Client: Which surface of this bacterial RelE family toxin does the nanobody cover?

The target is: MLFVETSLFTNLLSGYLSDDEYREFQTFIAENLDAGDVIRGSGGIRKIRWAAKGKGKRGGVRIIYYWQRVDSHIYLITLYAKNEMEDLSPAEIAALKRMVEAWNR

The starting binder is: EVQLLESGGGEVQPGGSLRLSCAASGFTISDSAMSWYRQAPGKQREWVSTILPGGLKGYAESVKGRFTISRDNAKNTLYLQMSSLRAEDTAVYYCATNDPDDPLSWFGDPKYWGQGTLVTVKP

Predicted starting complex, target first:
Amino acid sequence: MLFVETSLFTNLLSGYLSDDEYREFQTFIAENLDAGDVIRGSGGIRKIRWAAKGKGKRGGVRIIYYWQRVDSHIYLITLYAKNEMEDLSPAEIAALKRMVEAWNR
Amino acid sequence: EVQLLESGGGEVQPGGSLRLSCAASGFTISDSAMSWYRQAPGKQREWVSTILPGGLKGYAESVKGRFTISRDNAKNTLYLQMSSLRAEDTAVYYCATNDPDDPLSWFGDPKYWGQGTLVTVKP
Repeated sequence: MLFVETSLFTNLLSGYLSDDEYREFQTFIAENLDAGDVIRGSGGIRKIRWAAKGKGKRGGVRIIYYWQRVDSHIYLITLYAKNEMEDLSPAEIAALKRMVEAWNR
Repeated sequence: EVQLLESGGGEVQPGGSLRLSCAASGFTISDSAMSWYRQAPGKQREWVSTILPGGLKGYAESVKGRFTISRDNAKNTLYLQMSSLRAEDTAVYYCATNDPDDPLSWFGDPKYWGQGTLVTVKP
């Protein structure tokens, strides 16, 4: 299992999760690859809620990821707190689908 | 060839606003991950903001709520709207892009950098 982070995810990460919280998430998702809800129309992009006890993010964080089954990769795209972002727009979903298609080529 | 040219820097009072621009050539900015970074004197370069194709964006905690990243695809230009500026925002601001020819470049550090534009917020 290989975790691959976008530069956006990497740069955001420490503001939302401690190292220990992130390792707990990685362990969980490696054992529960389909735990996140598939975003309709995205080509398989998933959203999952994760607790962020030590960072003051009430209500936890949302993590957007893609599970590439062929190579057993988890692509970590972005994360945000509930109060920072609404659901992804149709335009954002369409762009994510195109990105997944390019990554699988 | 990929080129990035920043502009819009200058001096401003605390609480003021500036808009930085980054004119891009040699690639289509809507197809690339575009970022702003900054470097204060004597400090390491730090991430400010990124916008992905499709418009997903994020900000460093220190600028969240005060800065807005955007782009104009028709002009092939990236913007950073800065408001509520503080002395701590004084830095050279750099526009950067990942490799536009590599679909996996979204997972790495930026490959191409502009020369920078200086923003000075007076104490």

Consultant: A largely hydrophobic patch spanning strands and helices, with charged edges. All structures and outcomes here are predicted, not measured. Numbering is sequential along each chain, not an antibody scheme.

Client: Take binder replacements G55→V in CDR2 and L104→D in CDR3. G55 grazes target E92; L104 rests against target W103. Would this mutant be preferred over the start?

Consultant: No; neither is predicted to bind better, so the start remains the incumbent, our best so far. V55 meets target E92 while D104 loses W103, possibly offsetting effects.

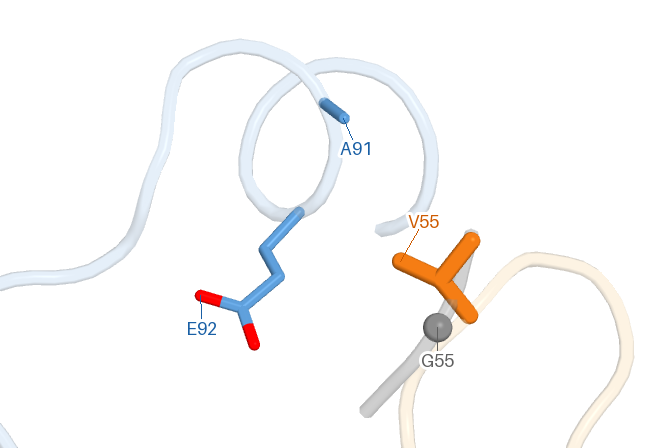
G55→V near target A91 and E92, with the old side chain gray, the new orange and target residues blue. Only one of the repeated predictions is pictured each time, with dashes for its possible hydrogen bonds; the description keeps to bonds found in a majority of the models.

Client: Say we engineer P53→A, where proline skims target A95. Gain, loss, or no real change?

Consultant: No real change is predicted, and the incumbent stays. Alanine makes no lasting contact, and there was probably little to lose.

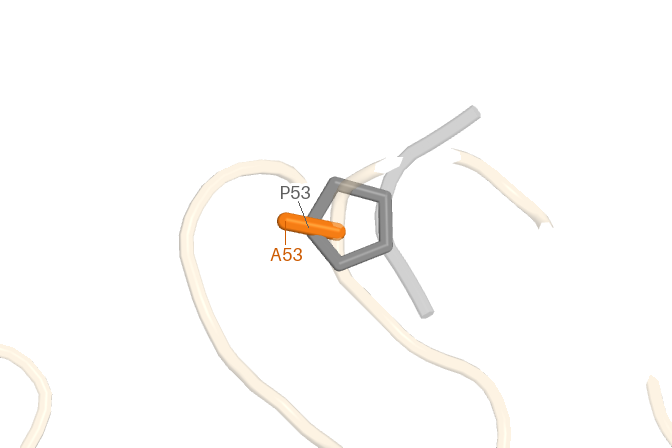
P53→A, with no target residue close enough to draw.

Client: Would P53→A with G55→V, at those light contacts with target A95 and E92, make a stronger or weaker candidate?

Consultant: Far stronger, the prediction says; this becomes the incumbent. V55 lies against target E92 and L96, binder D31 forms a salt bridge with target R98, and binder L52 reaches target T6. Alanine alone made no difference, so perhaps removing proline lets the loop seat valine better.

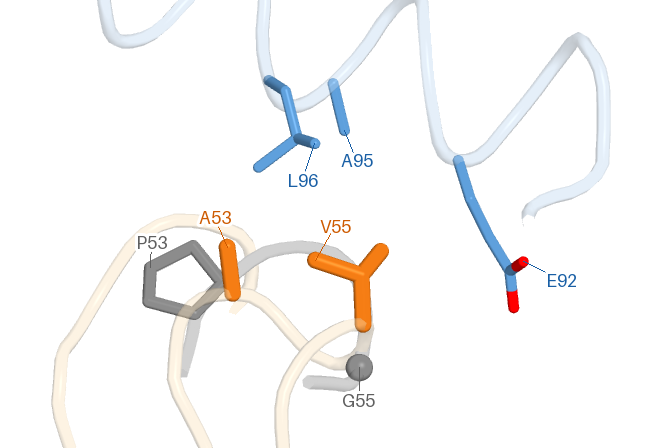
P53→A and G55→V with target E92, A95 and L96.

Client: Would G58→V with F107→L hurt the grip? G58 brushes target L8 and L12; F107 covers target V4, T6, Y75 and W103.

Consultant: Yes, predicted binding weakens greatly. V58 presses against both leucines, but L107 keeps only target V4 and T6. Crowding, lost aromatic coverage or both could be responsible.

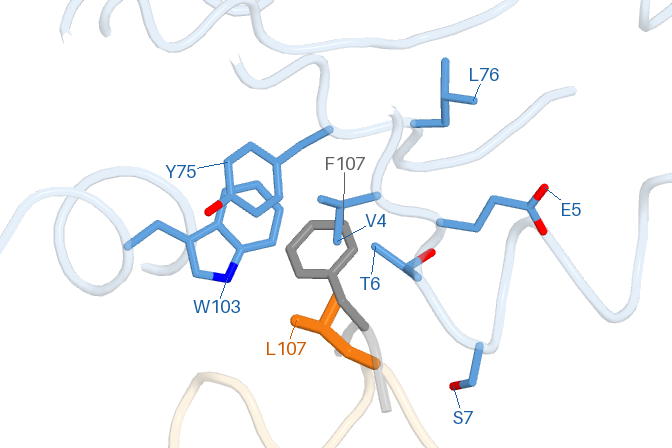
F107→L with target V4, T6, Y75 and W103.

Client: Does G58→Y with L104→T make association less stable? The glycine sits by those target leucines, L104 against target W103.

Consultant: Yes, far less stable, as modelled. Y58 contacts target L8, L12 and M85 and hydrogen-bonds to T78; T104 retains target W103. Yet binder V55 loses target L96, suggesting that tyrosine displaces its own loop.

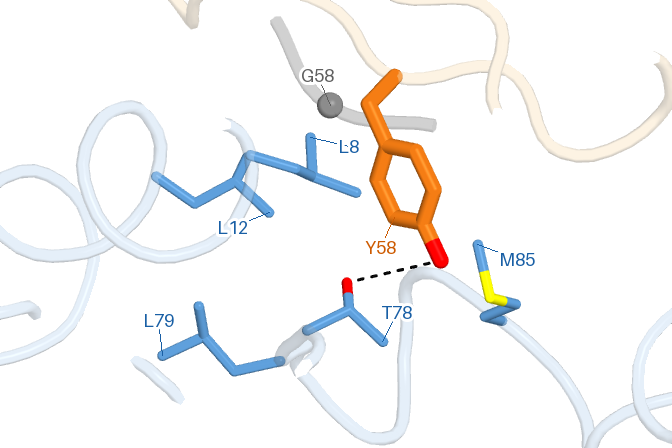
G58→Y with target L8, L12, T78 and M85.

Client: Binder L52 nestles against target T6 and L8. Would L52→R be preferred over the incumbent?

Consultant: No, the incumbent is expected to bind far better. Arginine leaves both and only grazes target M99. Its charge probably suits this greasy spot poorly.

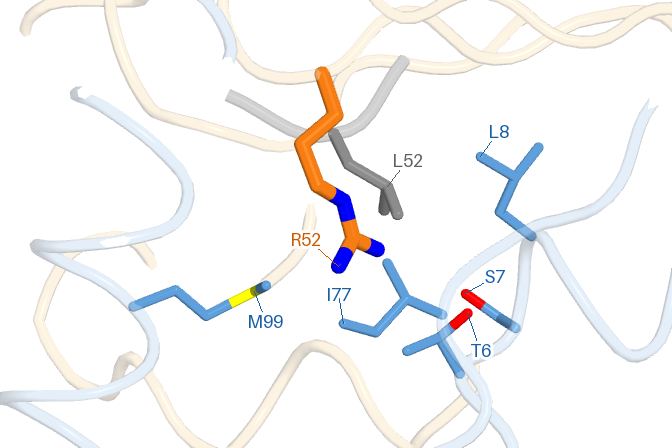
L52→R with target T6, L8 and M99.

Client: Say we introduce F107→W and G108→H. F107 covers the target's V4 and W103 patch; G108 skims target S7. Gain, loss, or no change?

Consultant: A large predicted loss. W107 adds target E5 and I77, and H108 still only skims S7, but binder L56 loses target M85. Either bulkier residue might disturb the wider fit.

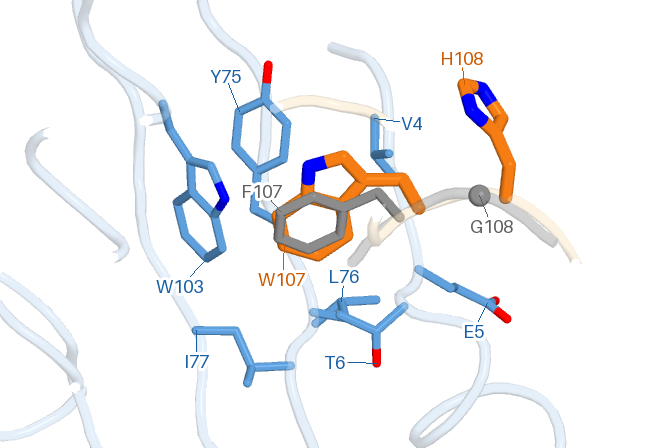
F107→W and G108→H with target V4, E5, I77 and W103.

Client: Binder W106 touches target I77, L96, M99 and W103. Is W106→F a stronger or weaker candidate?

Consultant: Stronger, by prediction, and it is carried into the new incumbent. F106 keeps target M99 and W103 and forms a backbone-to-backbone hydrogen bond with S7, while binder A53 reaches M99. The smaller ring may let the loop settle better.

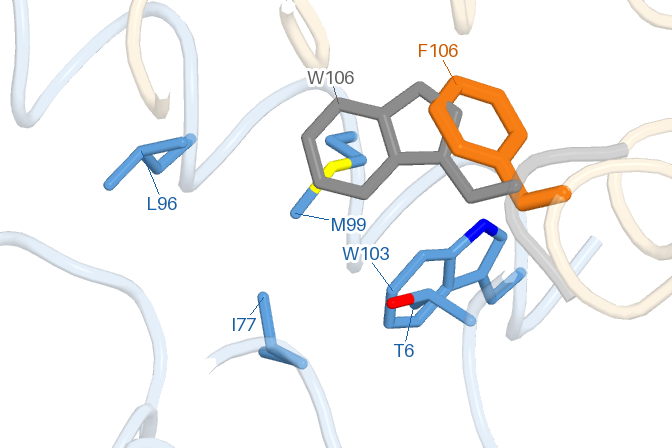
W106→F with target I77, L96, M99 and W103.

Client: Would F106→L with F107→I hurt the grip? Both rings touch target W103, and F107 also spans target V4, E5, T6 and Y75.

Consultant: Yes, computed binding weakens. L106 keeps target S7 and M99, and I107 keeps target V4 and E5, but neither reaches W103. Aromatic rings seem to cover that tryptophan better.

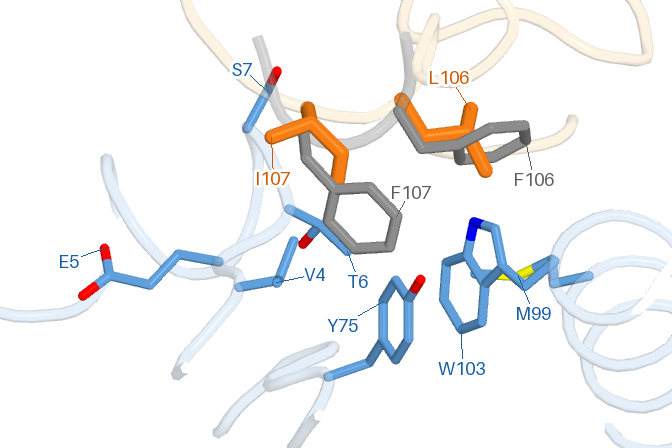
F106→L and F107→I with target V4, S7, M99 and W103.

Client: Does D31→I with F107→M destabilize association? D31, in CDR1, pairs with target R98; F107 spans the same patch.

Consultant: Yes, modelled association is less stable. I31 has no steady partner, and M107 keeps target V4, Y75 and W103 but drops E5 and T6. Losing either the salt bridge or the ring could explain it.

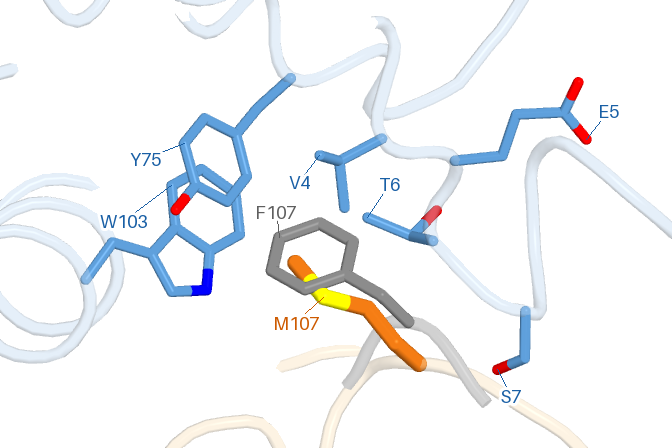
F107→M with target V4, Y75 and W103.

Client: Would V55→Y with F107→I be preferred? V55 contacts target E92 and L96; F107 bridges the target's strands and W103.

Consultant: No, predicted binding favors the incumbent. Y55 touches target A91, E92 and A95 but misses L96, and I107 loses target Y75. Both may leave hydrophobic surface less well covered.

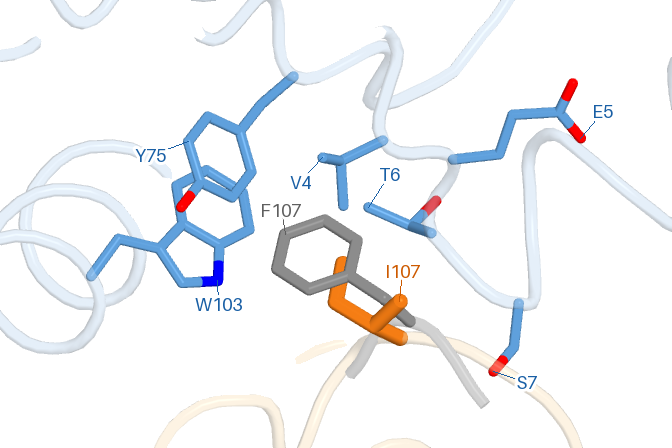
F107→I with target V4, T6, Y75 and W103.

Client: Say we combine L52→R and F107→W, changing the residues on target T6 and L8 and on the V4 patch. Gain, loss, or no change?

Consultant: A large computed loss. W107 bonds to the target's S7 backbone but leaves V4 and Y75, while R52 hardly reaches target M99. Arginine was very damaging alone, so it may suffice here.

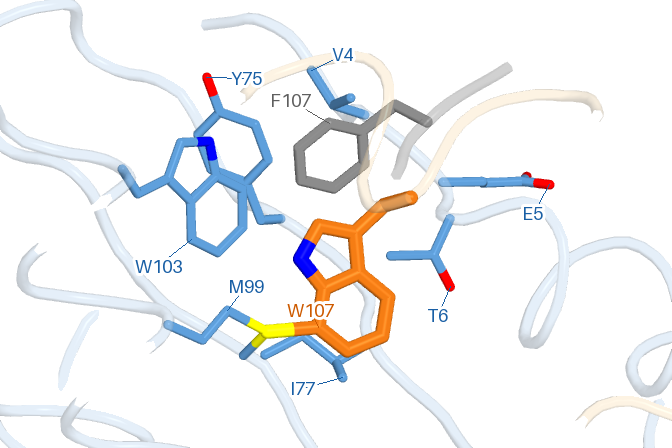
F107→W with target T6, I77, M99 and W103.

Client: Binder K57 only brushes target L8. Is K57→T a stronger or weaker candidate?

Consultant: Far weaker, the prediction suggests. Threonine brushes L8 too, so local contacts don't explain it. Binder W47, V55 and L56 lose target L8, L96 and M85 respectively, hinting at an indirect effect on the loop.

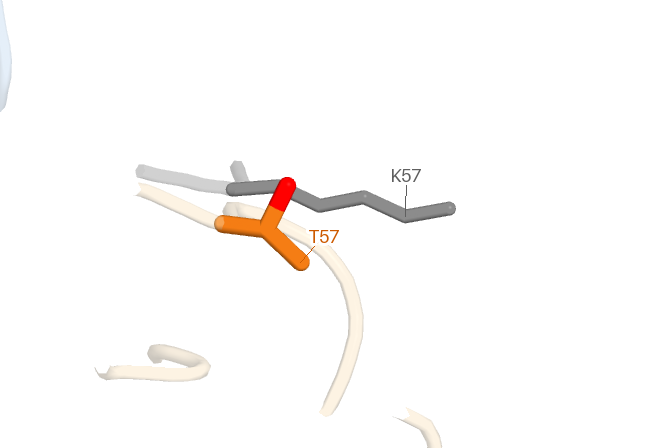
K57→T, with no target residue near enough to show.

Client: Would L52→D with V55→E hurt the grip? L52 holds target T6 and L8, and V55 holds target E92 and L96.

Consultant: Yes, expected binding drops sharply. The binder shifts, D52 just grazes target L8, and E55 finds no stable contact. Burying carboxylates is probably costly, and target E92 may repel them.

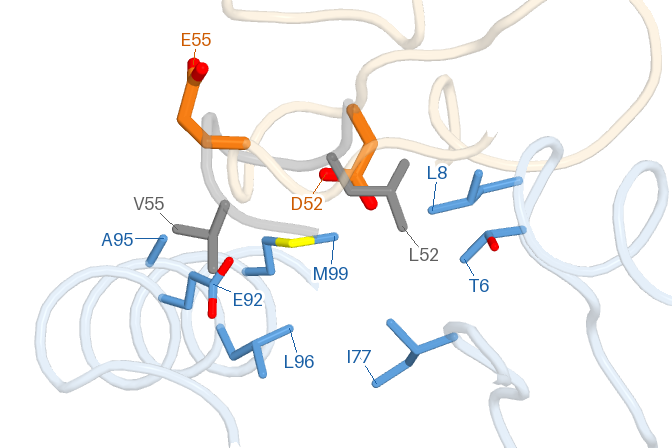
L52→D and V55→E with target T6, L8, E92 and L96.

Client: Does G58→N, where glycine lightly touches target L8 and L12, make association less stable?

Consultant: Yes, much less, by prediction. Asparagine fits against both leucines, but binder L52 loses target T6 and binder L56 loses target M85. As with valine and tyrosine, there may be too little room, or the backbone may need glycine's flexibility.

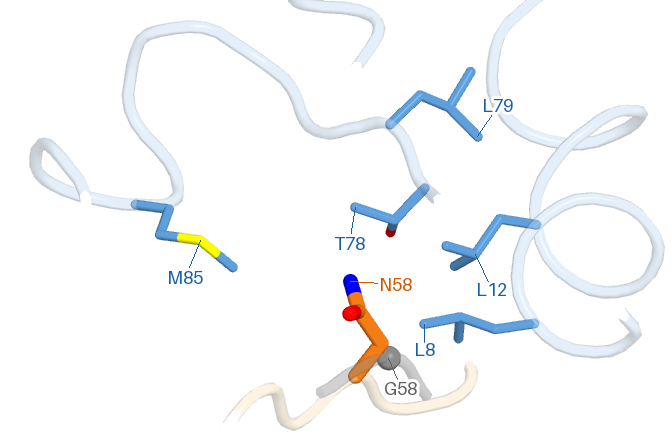
G58→N with target L8, L12 and M85.

Client: Would V55→H, replacing the valine against target E92 and L96, be preferred over the incumbent?

Consultant: No, the incumbent's modelled binding is far better. Histidine hydrogen-bonds to target E92 but gives up L96. The hydrophobic contact appears to be worth more.

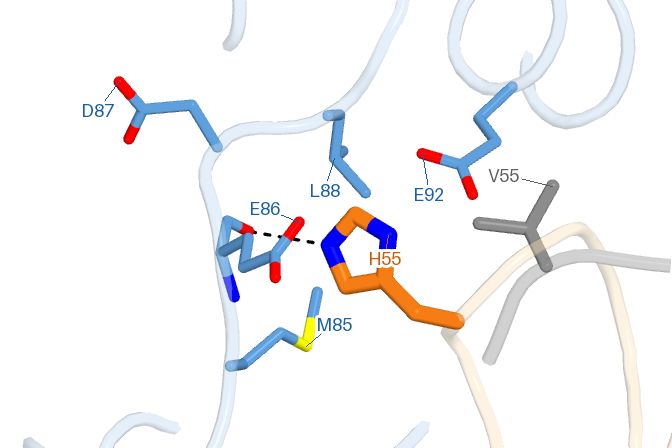
V55→H near target M85, L88 and E92, with the old binder laid onto the new pose.

Client: Say we make F107→Q, removing the ring from target V4, E5, T6, Y75 and W103. Gain, loss, or no change?

Consultant: A predicted loss. Glutamine retains only target V4; a flexible polar chain presumably cannot match a flat hydrophobic face.

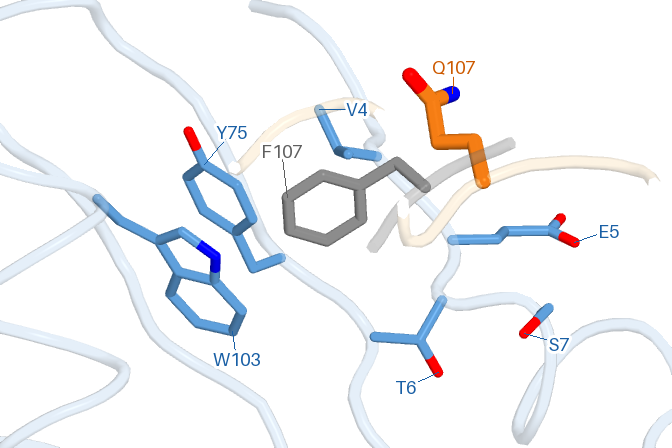
F107→Q with target V4, T6, Y75 and W103.

Client: Which design is best overall?

Consultant: The mutant carrying P53→A, G55→V and W106→F, predicted to bind far better than the start, with a confidently modelled interface.

Its sequence is: EVQLLESGGGEVQPGGSLRLSCAASGFTISDSAMSWYRQAPGKQREWVSTILAGVLKGYAESVKGRFTISRDNAKNTLYLQMSSLRAEDTAVYYCATNDPDDPLSFFGDPKYWGQGTLVTVKP

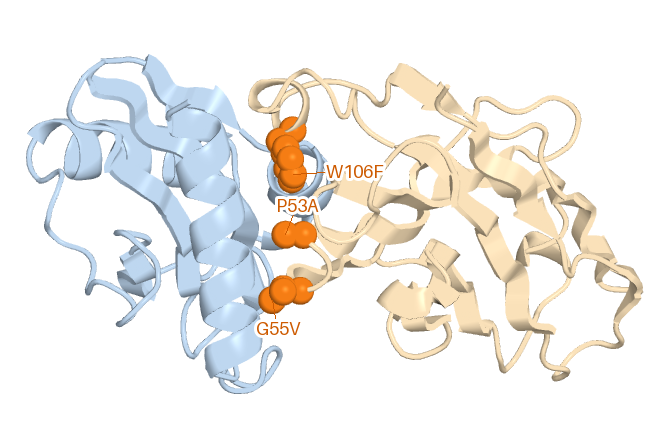
The final complex, target pale blue and binder pale orange, with side chains that differ from the start as orange spheres.

Client: So what does this target want from a binder?

Consultant: The predictions favor closely fitted hydrophobic side chains. In CDR3, that means phenylalanine at 106, against target M99 and W103 with a backbone bond to S7, and at 107, across target V4, T6, Y75 and W103. In CDR2, they favor L52 on target T6 and L8, and V55 reaching target L96, accompanied by binder A53.

Binder W47, L56 and P103 add packing, though none is varied here. At the edges, binder D31 and K64 form salt bridges with target R98 and E84.

The predictions also favor keeping binder K57 and G58, and avoiding charge at 52, bulky or polar residues at 55, and loss of the CDR3 rings. Extra contacts at one position often come at the expense of others, so judge the whole interface.